Q: The target is a MarR-family DNA-binding transcriptional regulator from Actinomycetes: MSTGRGELEAAAFAEIPQFVSATTLFQNAVADQLGVPVNDLHCLNLVSSGQAVTPTQLAECMGMTTGAVTKMLDRMQEQRLIRREHDPGDRRRVIISQLPDRLAELAELYRPMAAFLQERLAACTVDQLRFIADFAGTARDVALDQAALLRRNGKAHATRRAAAEKRERM

The starting binder is a nanobody: EVQLQASGGGLVQAGGSLRLSCAASRSIATYLMMGWYRQAPGKQRELVASIFQNGAKKYPDSVKGRFAISRDNAENTVYLQMNSLKPEDTAVYYCNTIYNLFNQFWGQGTQVTVSS

Backbone model:
């Protein structure tokens, strides 16, 4: 009897999008309590994980212009969330790193979610832990790749429309 | 998984000293921050000392100059030296380690009571 597989697949398809939506709402609430825009938390996440450590990488990952990234980084440095350093190999390049100054404050805001995850993961078998880590990592990578692709396609469309409109006015 | 054991609490007269210990079951060399917090009855938990992986230390004004955090990476232990204790320092003291925002571990508390 295999009636459980269909029900479990349906549950997964129902719950995963709701989990993603709920974590977004949680991050918005954290940003509000911290007194920063939610993009500052996204920036911290990218920097702390090493996925983006230069303003150019941040602009690409976050879908922002270089000017907007500079303004965001100026604000974040003023609030002691990050620091900028020159790349030793290219002194015109800037490397971004997270400062520990507000880490305790962030940790307190995340503490109940961290406690929940710690409790649930402690109850998992090795095979379950392997699955969770593999799935979450793959899903993260796919989501970031698809977001970047959508932004490139949107920019290409906007550029073609602008060029077409200019030609029509001639 | 990291387990934390906080110890060293007790009853002490005002002006006295105590040294709290927080032993971790695993290496503390890779954490981002380790901290000591306290919570008195009916009050919110407050940070009283933190030490970062790079050795930087922070204290709120209420305990600065009286409390000192230190670590011993070889023993996987973090200490809180508490001097010039006041009745206002009476609380349950907790330690934690933070590897990242979702990977935080908290020890069970140890009671500190300061009598006048």
């Amino acid at each position: 009897m295999s009636t459980g597989r269909g029900e479990l697949e349906a549950a997964a398809f129902a719950e995963i999008p709701q989990f993603v939506s709920a974590t977004t709402l949680f991050q918005n609430a954290v940003a509000d309590q911290l007194g920063v825009p939610v993009n500052d938390l996204h920036c911290l996440n990218l920097v702390s994980s090493g996925q983006a450590v230069t303003p150019t990488q941040l602009a690409e990952c976050m879908g922002m212009t270089t000017g907007a990234v500079t303004k965001m980084l100026d604000r974040m440095q003023e609030q002691r969330l990050i620091r900028r350093e020159h790349d030793p190999g290219d002194r015109r390049r800037v490397i971004i790193s997270q400062l520990p100054d507000r880490l305790a404050e962030l940790a307190e805001l995340y503490r109940p979610m961290a406690a929940f995850l710690q409790e649930r993961l402690a109850a998992c078998t090795v095979d379950q832990l392997r699955f969770i880590a593999d799935f979450a990592g793959t899903a993260r990578d796919v989501a970031l790749d698809q977001a970047a692709l959508l932004r490139r396609n949107g920019k290409a469309h906007a550029t073609r429309r602008a060029a077409a409109e200019k030609r029509e006015r001639m | 998984e990291v387990q934390l054991q906080a110890s060293g609490g007790g009853l002490v007269q005002a002006g006295g000293s105590l040294r709290l210990s927080c032993a971790a079951s695993r290496s503390i060399a890779t954490y981002l921050m380790m901290g000591w917090y306290r919570q008195a009855p009916g009050k919110q938990r407050e940070l009283v000392a933190s030490i970062f992986q790079n050795g930087a230390k922070k204290y709120p004004d209420s305990v600065k100059g009286r409390f000192a955090i230190s670590r011993d990476n070889a023993e996987n232990t973090v200490y809180l030296q508490m001097n010039s204790l006041k009745p206002e320092d009476t609380a349950v003291y907790y330690c934690n380690t933070i590897y990242n925002l979702f990977n935080q571990f908290w020890g069970q508390g140890t009671q500190v009571t300061v009598s006048s």

Where do they meet?

A: The site is mostly helical, running from target P100 to Q118, with strand residues R83, E85 and Q98 alongside. Numbering is sequential along each chain. All structures and effects on binding here are computed, not measured.

Q: The starting design is the running best. What do the binder swaps F52->A and Q104->R do?

A: The calculation strongly disfavors them. In the running best, binder F52 in CDR2 rests on target P100 and L103, while binder Q104 in CDR3 lies against target A107 and A114 and hydrogen-bonds to the A107 backbone. The variant has no reliable pose. Lost packing or a disturbed hydrogen bond could be responsible.

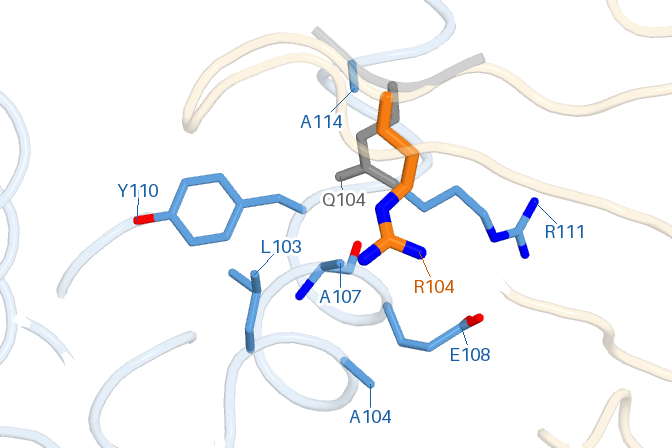
Binder Q104->R is laid onto the earlier pose, old side chain gray and new orange, with target residues including A107, R111 and A114 in blue. In every panel, a dashed line is a polar contact in that particular model; the description keeps to bonds found in a majority of the models.

Q: What about K58->L with F105->Y?

A: This variant is about level, so the running best stays. Binder K58 in CDR2 forms a salt bridge with target D101 but sits near the like-charged target R80. Leucine trades both for packing against target P100 and D101. At binder 105 in CDR3, either ring meets target Q118.

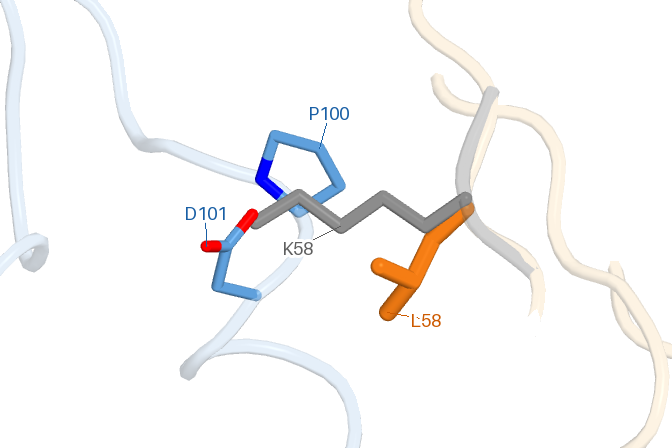
Binder K58->L is overlaid beside target P100 and D101.

Q: And L101->E with Q104->L?

A: That pair is heavily disfavored. Binder L101 in CDR3 nestles against target L106, A107 and Y110, a largely nonpolar patch that probably suits a charge poorly. Leucine at binder 104 also lacks glutamine's hydrogen-bonding amide. Both reasons are inferences, since the variant cannot be placed with confidence.

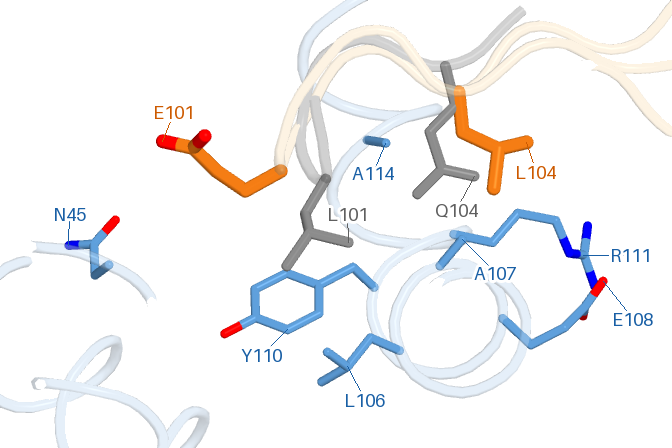
Binder L101->E and Q104->L appear on the earlier pose near target L106, A107, Y110 and A114.

Q: How does K58->I with F105->L fare?

A: It is disfavored by a wide margin. The swaps remove the charge that pairs with target D101 and the ring that meets target Q118, and no dependable pose emerges. Since leucine at binder 58 is tolerated alongside tyrosine at 105, the missing ring or isoleucine's branching near the backbone may be the problem.

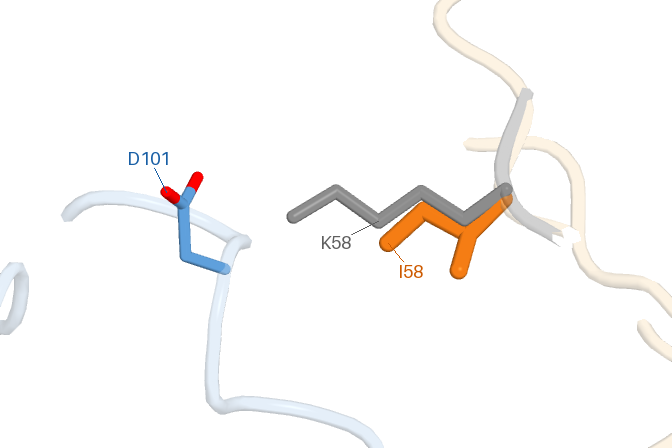
Binder K58->I is set on the earlier pose next to target D101.

Q: What if F105->L comes with L101->Y?

A: The calculation strongly disfavors this too. The original binder residues touch target Q118 and the L106, A107 and Y110 patch, respectively, but the new contacts are uncertain. A second setback with F105->L casts suspicion on it, although tyrosine may also be too bulky at binder 101.

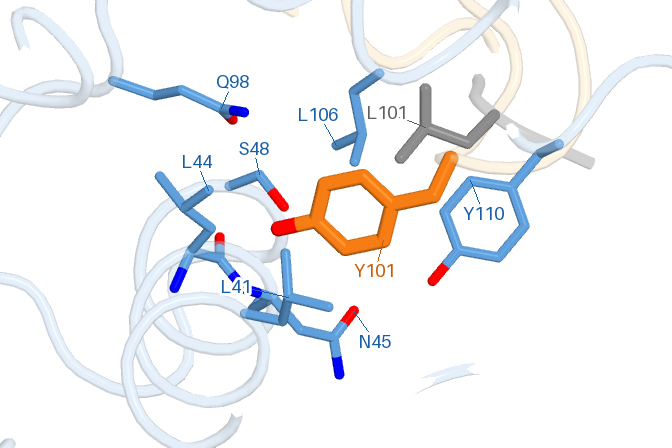
Binder L101->Y is shown with target L44, N45, L106 and Y110.

Q: How about L101->F with Q104->I?

A: The variant is sharply disfavored and has no trustworthy pose. Phenylalanine keeps binder 101 hydrophobic but changes the shape offered to target L106 and Y110. Isoleucine's side chain cannot hydrogen-bond to the target A107 backbone. Either could explain the drop.

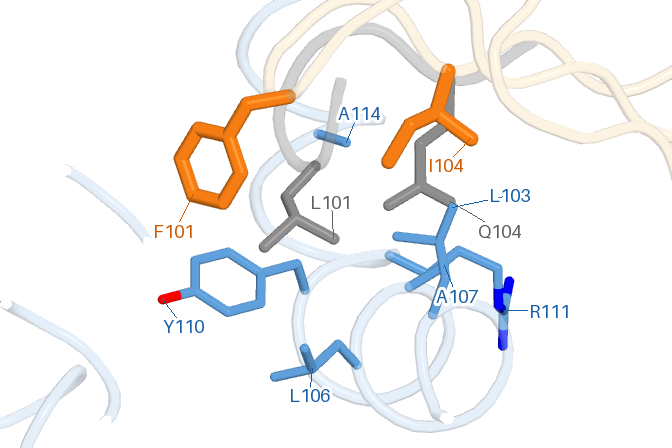
Binder L101->F and Q104->I are laid onto the earlier pose by target L106, A107, Y110 and A114.

Q: What comes of L32->I with K58->E?

A: They are neither favored nor disfavored, and are not kept. Binder L32 in CDR1 leans on target L103, whereas isoleucine only grazes target S48. Binder E58 gives up the salt bridge to target D101 and rests on target P100, again suggesting that this bridge is dispensable.

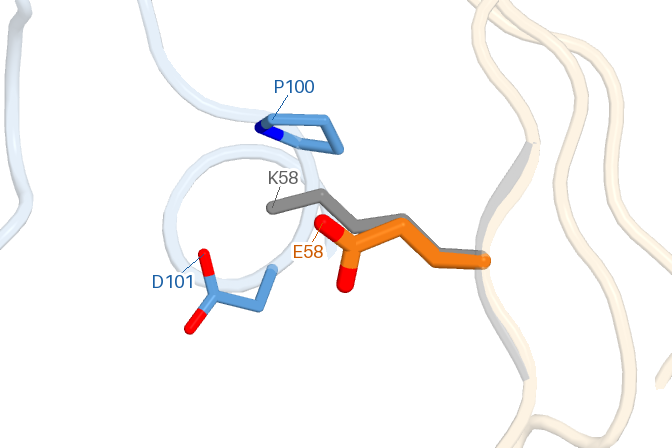
Binder K58->E is overlaid near target P100 and D101.

Q: And L101->F with F102->V?

A: These are strongly disfavored. Binder L101 and its CDR3 neighbor F102 together cover target L106, A107, Y110 and M113. Enlarging one while shrinking the other may spoil that fit, though the variant's placement is too uncertain to show how.

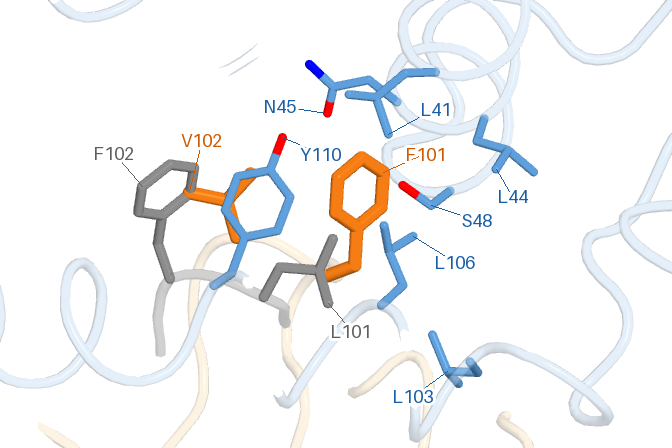
Binder L101->F and F102->V are shown with target L44, L103, L106 and Y110.

Q: What happens with M33->Y and K58->P?

A: The calculation disfavors the pair. Binder M33 in CDR1 lies on target L103 and A104, where a rigid ring may fit less easily than flexible methionine. Proline removes the salt bridge to target D101 and could strain the binder's backbone. No firm pose is available to tell these effects apart.

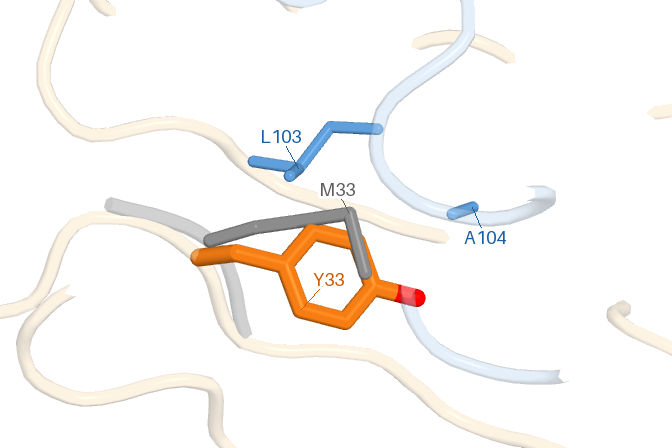
Binder M33->Y is placed on the earlier pose beside target L103 and A104.

Q: What about F52->M with A56->S?

A: This variant is favored and becomes the running best. Binder M52 keeps the ring's contacts with target P100 and L103 and also reaches target Q98. Binder S56, also in CDR2, brushes target R83, where alanine has no steady contact. Elsewhere, binder L47 gains packing against target A104, and binder K58 against target D101. Methionine's flexibility may let this face settle, but neither swap is tested alone.

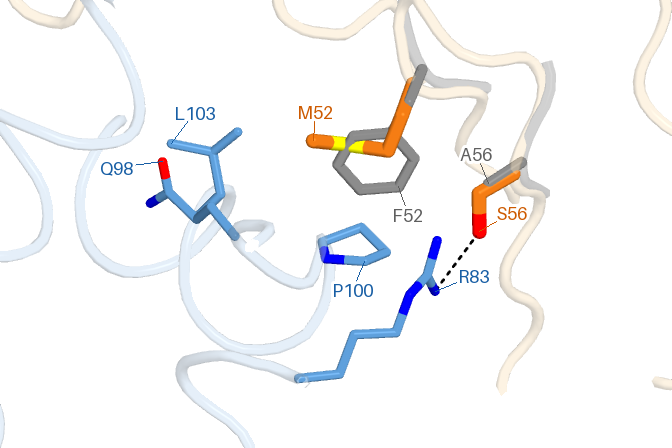
Binder F52->M and A56->S are overlaid among target R83, Q98, P100 and L103.

Q: On that background, what do M33->V and K58->D do?

A: They are heavily disfavored. Binder M33 now spans target P100, L103 and A104, and valine is probably too short to do so. Aspartate replaces the salt-bridge partner of target D101 with a like charge, which might repel it. Without a reliable pose, the cause stays open.

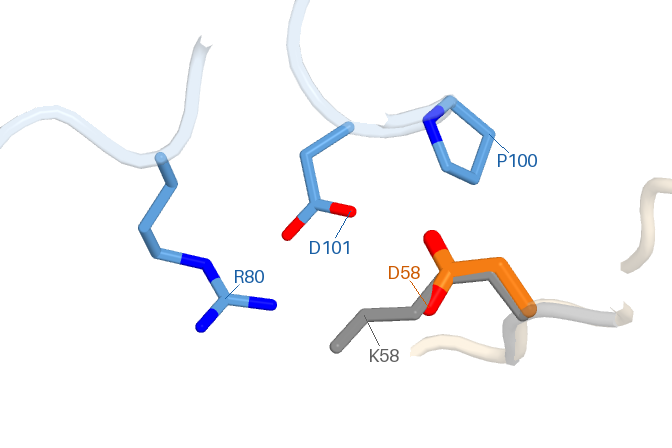
Binder K58->D appears on the earlier pose with target R80, P100 and D101.

Q: How does S56->M with F102->T compare?

A: It is disfavored. Binder M56 goes beyond serine's light touch to pack against target R83, L99 and P100. However, binder F102 covers target Y110, M113 and L117, and threonine retains only Y110. Other contacts shift: binder M33 and L47 leave target A104, and binder L101 exchanges target A107 for L44 and N45. The losses seem to outweigh the added packing.

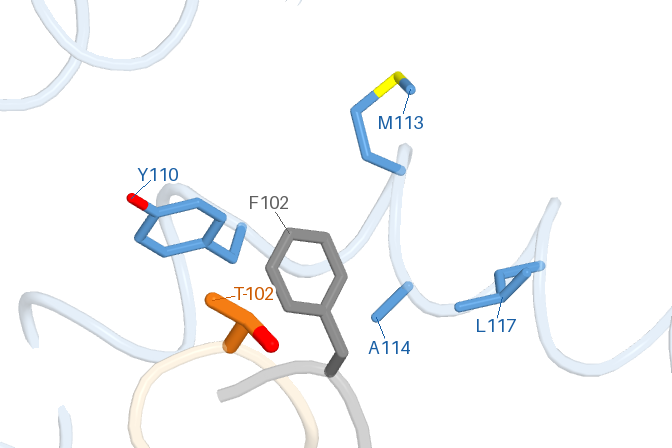
Binder F102->T is shown by target Y110, M113, A114 and L117.

Q: And S56->G with I98->L?

A: The calculation is essentially indifferent, so neither swap is carried forward. Glycine drops the faint contact with target R83. At binder 98 in CDR3, leucine keeps isoleucine's contact with target A107 and adds target L103, with no evident net benefit.

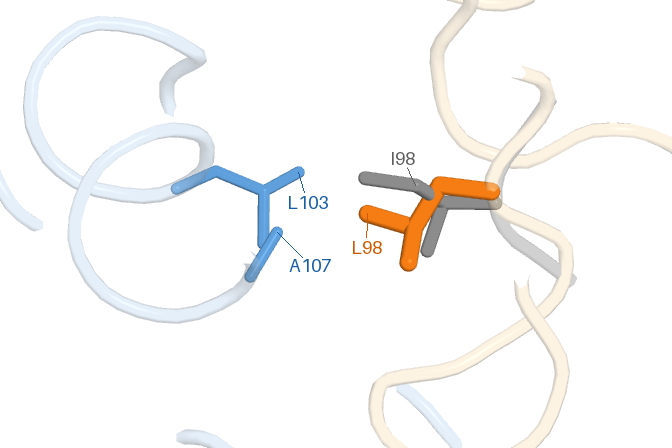
Binder I98->L is shown beside target L103 and A107.

Q: What do F102->Y and N103->R give?

A: A favored variant, which takes over as the running best. Binder Y102 covers target Y110, M113 and L117 just as phenylalanine does, and binder R103, like asparagine, only skims target A114 and Q118. Binder S56 gains contact with target P100 while binder M33 loses it, and binder I98 leaves target A107. These contacts do not explain the gain.

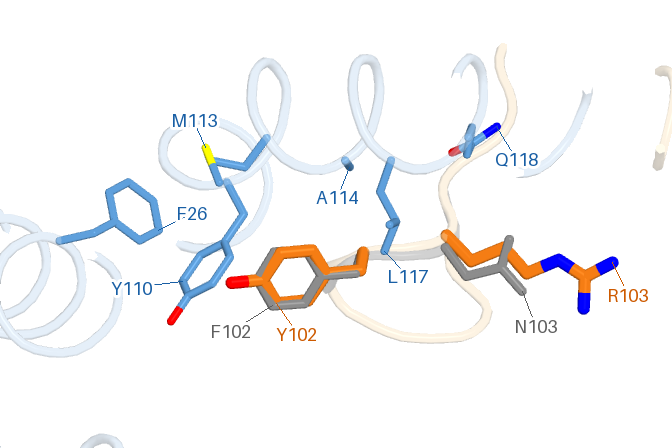
Binder F102->Y and N103->R are shown with target Y110, M113, A114, L117 and Q118.

Q: From there, what about K57->L with K58->E?

A: The calculation favors the pair, and both are kept. Binder K57 in CDR2 grazes target P100, while leucine has no steady contact. Binder 58 stays against target P100 but switches its salt bridge from target D101 to R83. Binder M33 and L47 gain target P100, binder M52 loses target L103, and binder S56 loses target P100 and a hydrogen bond to R83. The new bridge plausibly helps, but K58->E also appears in a level variant without that bridge, so its value probably depends on its surroundings.

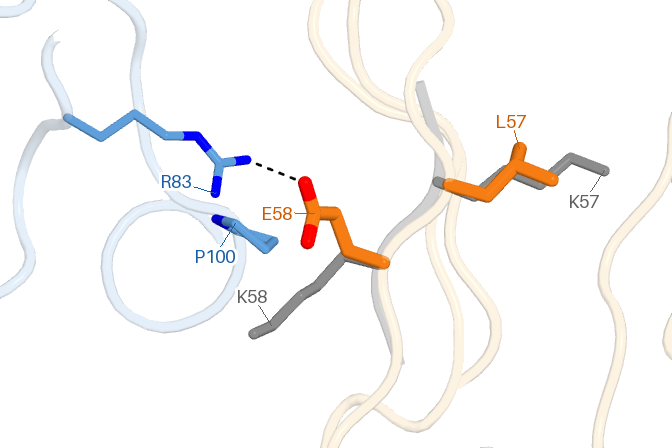
Binder K57->L and K58->E are overlaid near target R83 and P100.

Q: Which design is best overall?

A: The one carrying F52->M, A56->S, K57->L, K58->E, F102->Y and N103->R. It is strongly favored over the start, and its predicted interface is moderately confident. Its sequence is: EVQLQASGGGLVQAGGSLRLSCAASRSIATYLMMGWYRQAPGKQRELVASIMQNGSLEYPDSVKGRFAISRDNAENTVYLQMNSLKPEDTAVYYCNTIYNLYRQFWGQGTQVTVSS

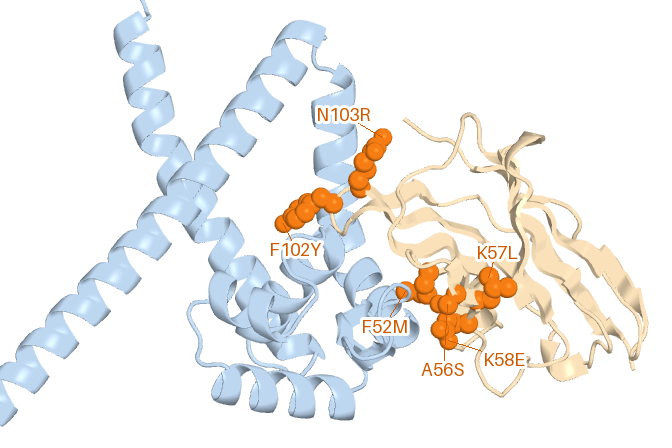
The whole complex shows the target in pale blue and the binder in pale orange, with side chains that differ from the start as orange spheres.

Q: So what does this target want from a binder?

A: The predictions favor well-fitted nonpolar contact along the helical surface, with a few polar anchors. In CDR3, that means leucine at binder 101 against target L106, A107 and Y110, an aromatic ring at binder 102 over target Y110, M113 and L117, and glutamine at binder 104 bonding to the target A107 backbone. Binder I98 and framework W106 add packing on target A107 and R111, respectively.

Around target P100, L103 and A104, the favored design has flexible methionines at binder 33 and 52, supported by binder L32, Y37 and L47. Beside them, binder E58 pairs with target R83, and binder N54 hydrogen-bonds to target E85.

The predictions disfavor variants that replace binder M33, L101 or Q104, cut 52 down to alanine, remove the ring at 102 or 105, or put isoleucine, proline or aspartate at 58. Every swap comes paired with another, so these are cautions about combinations more than verdicts on single residues.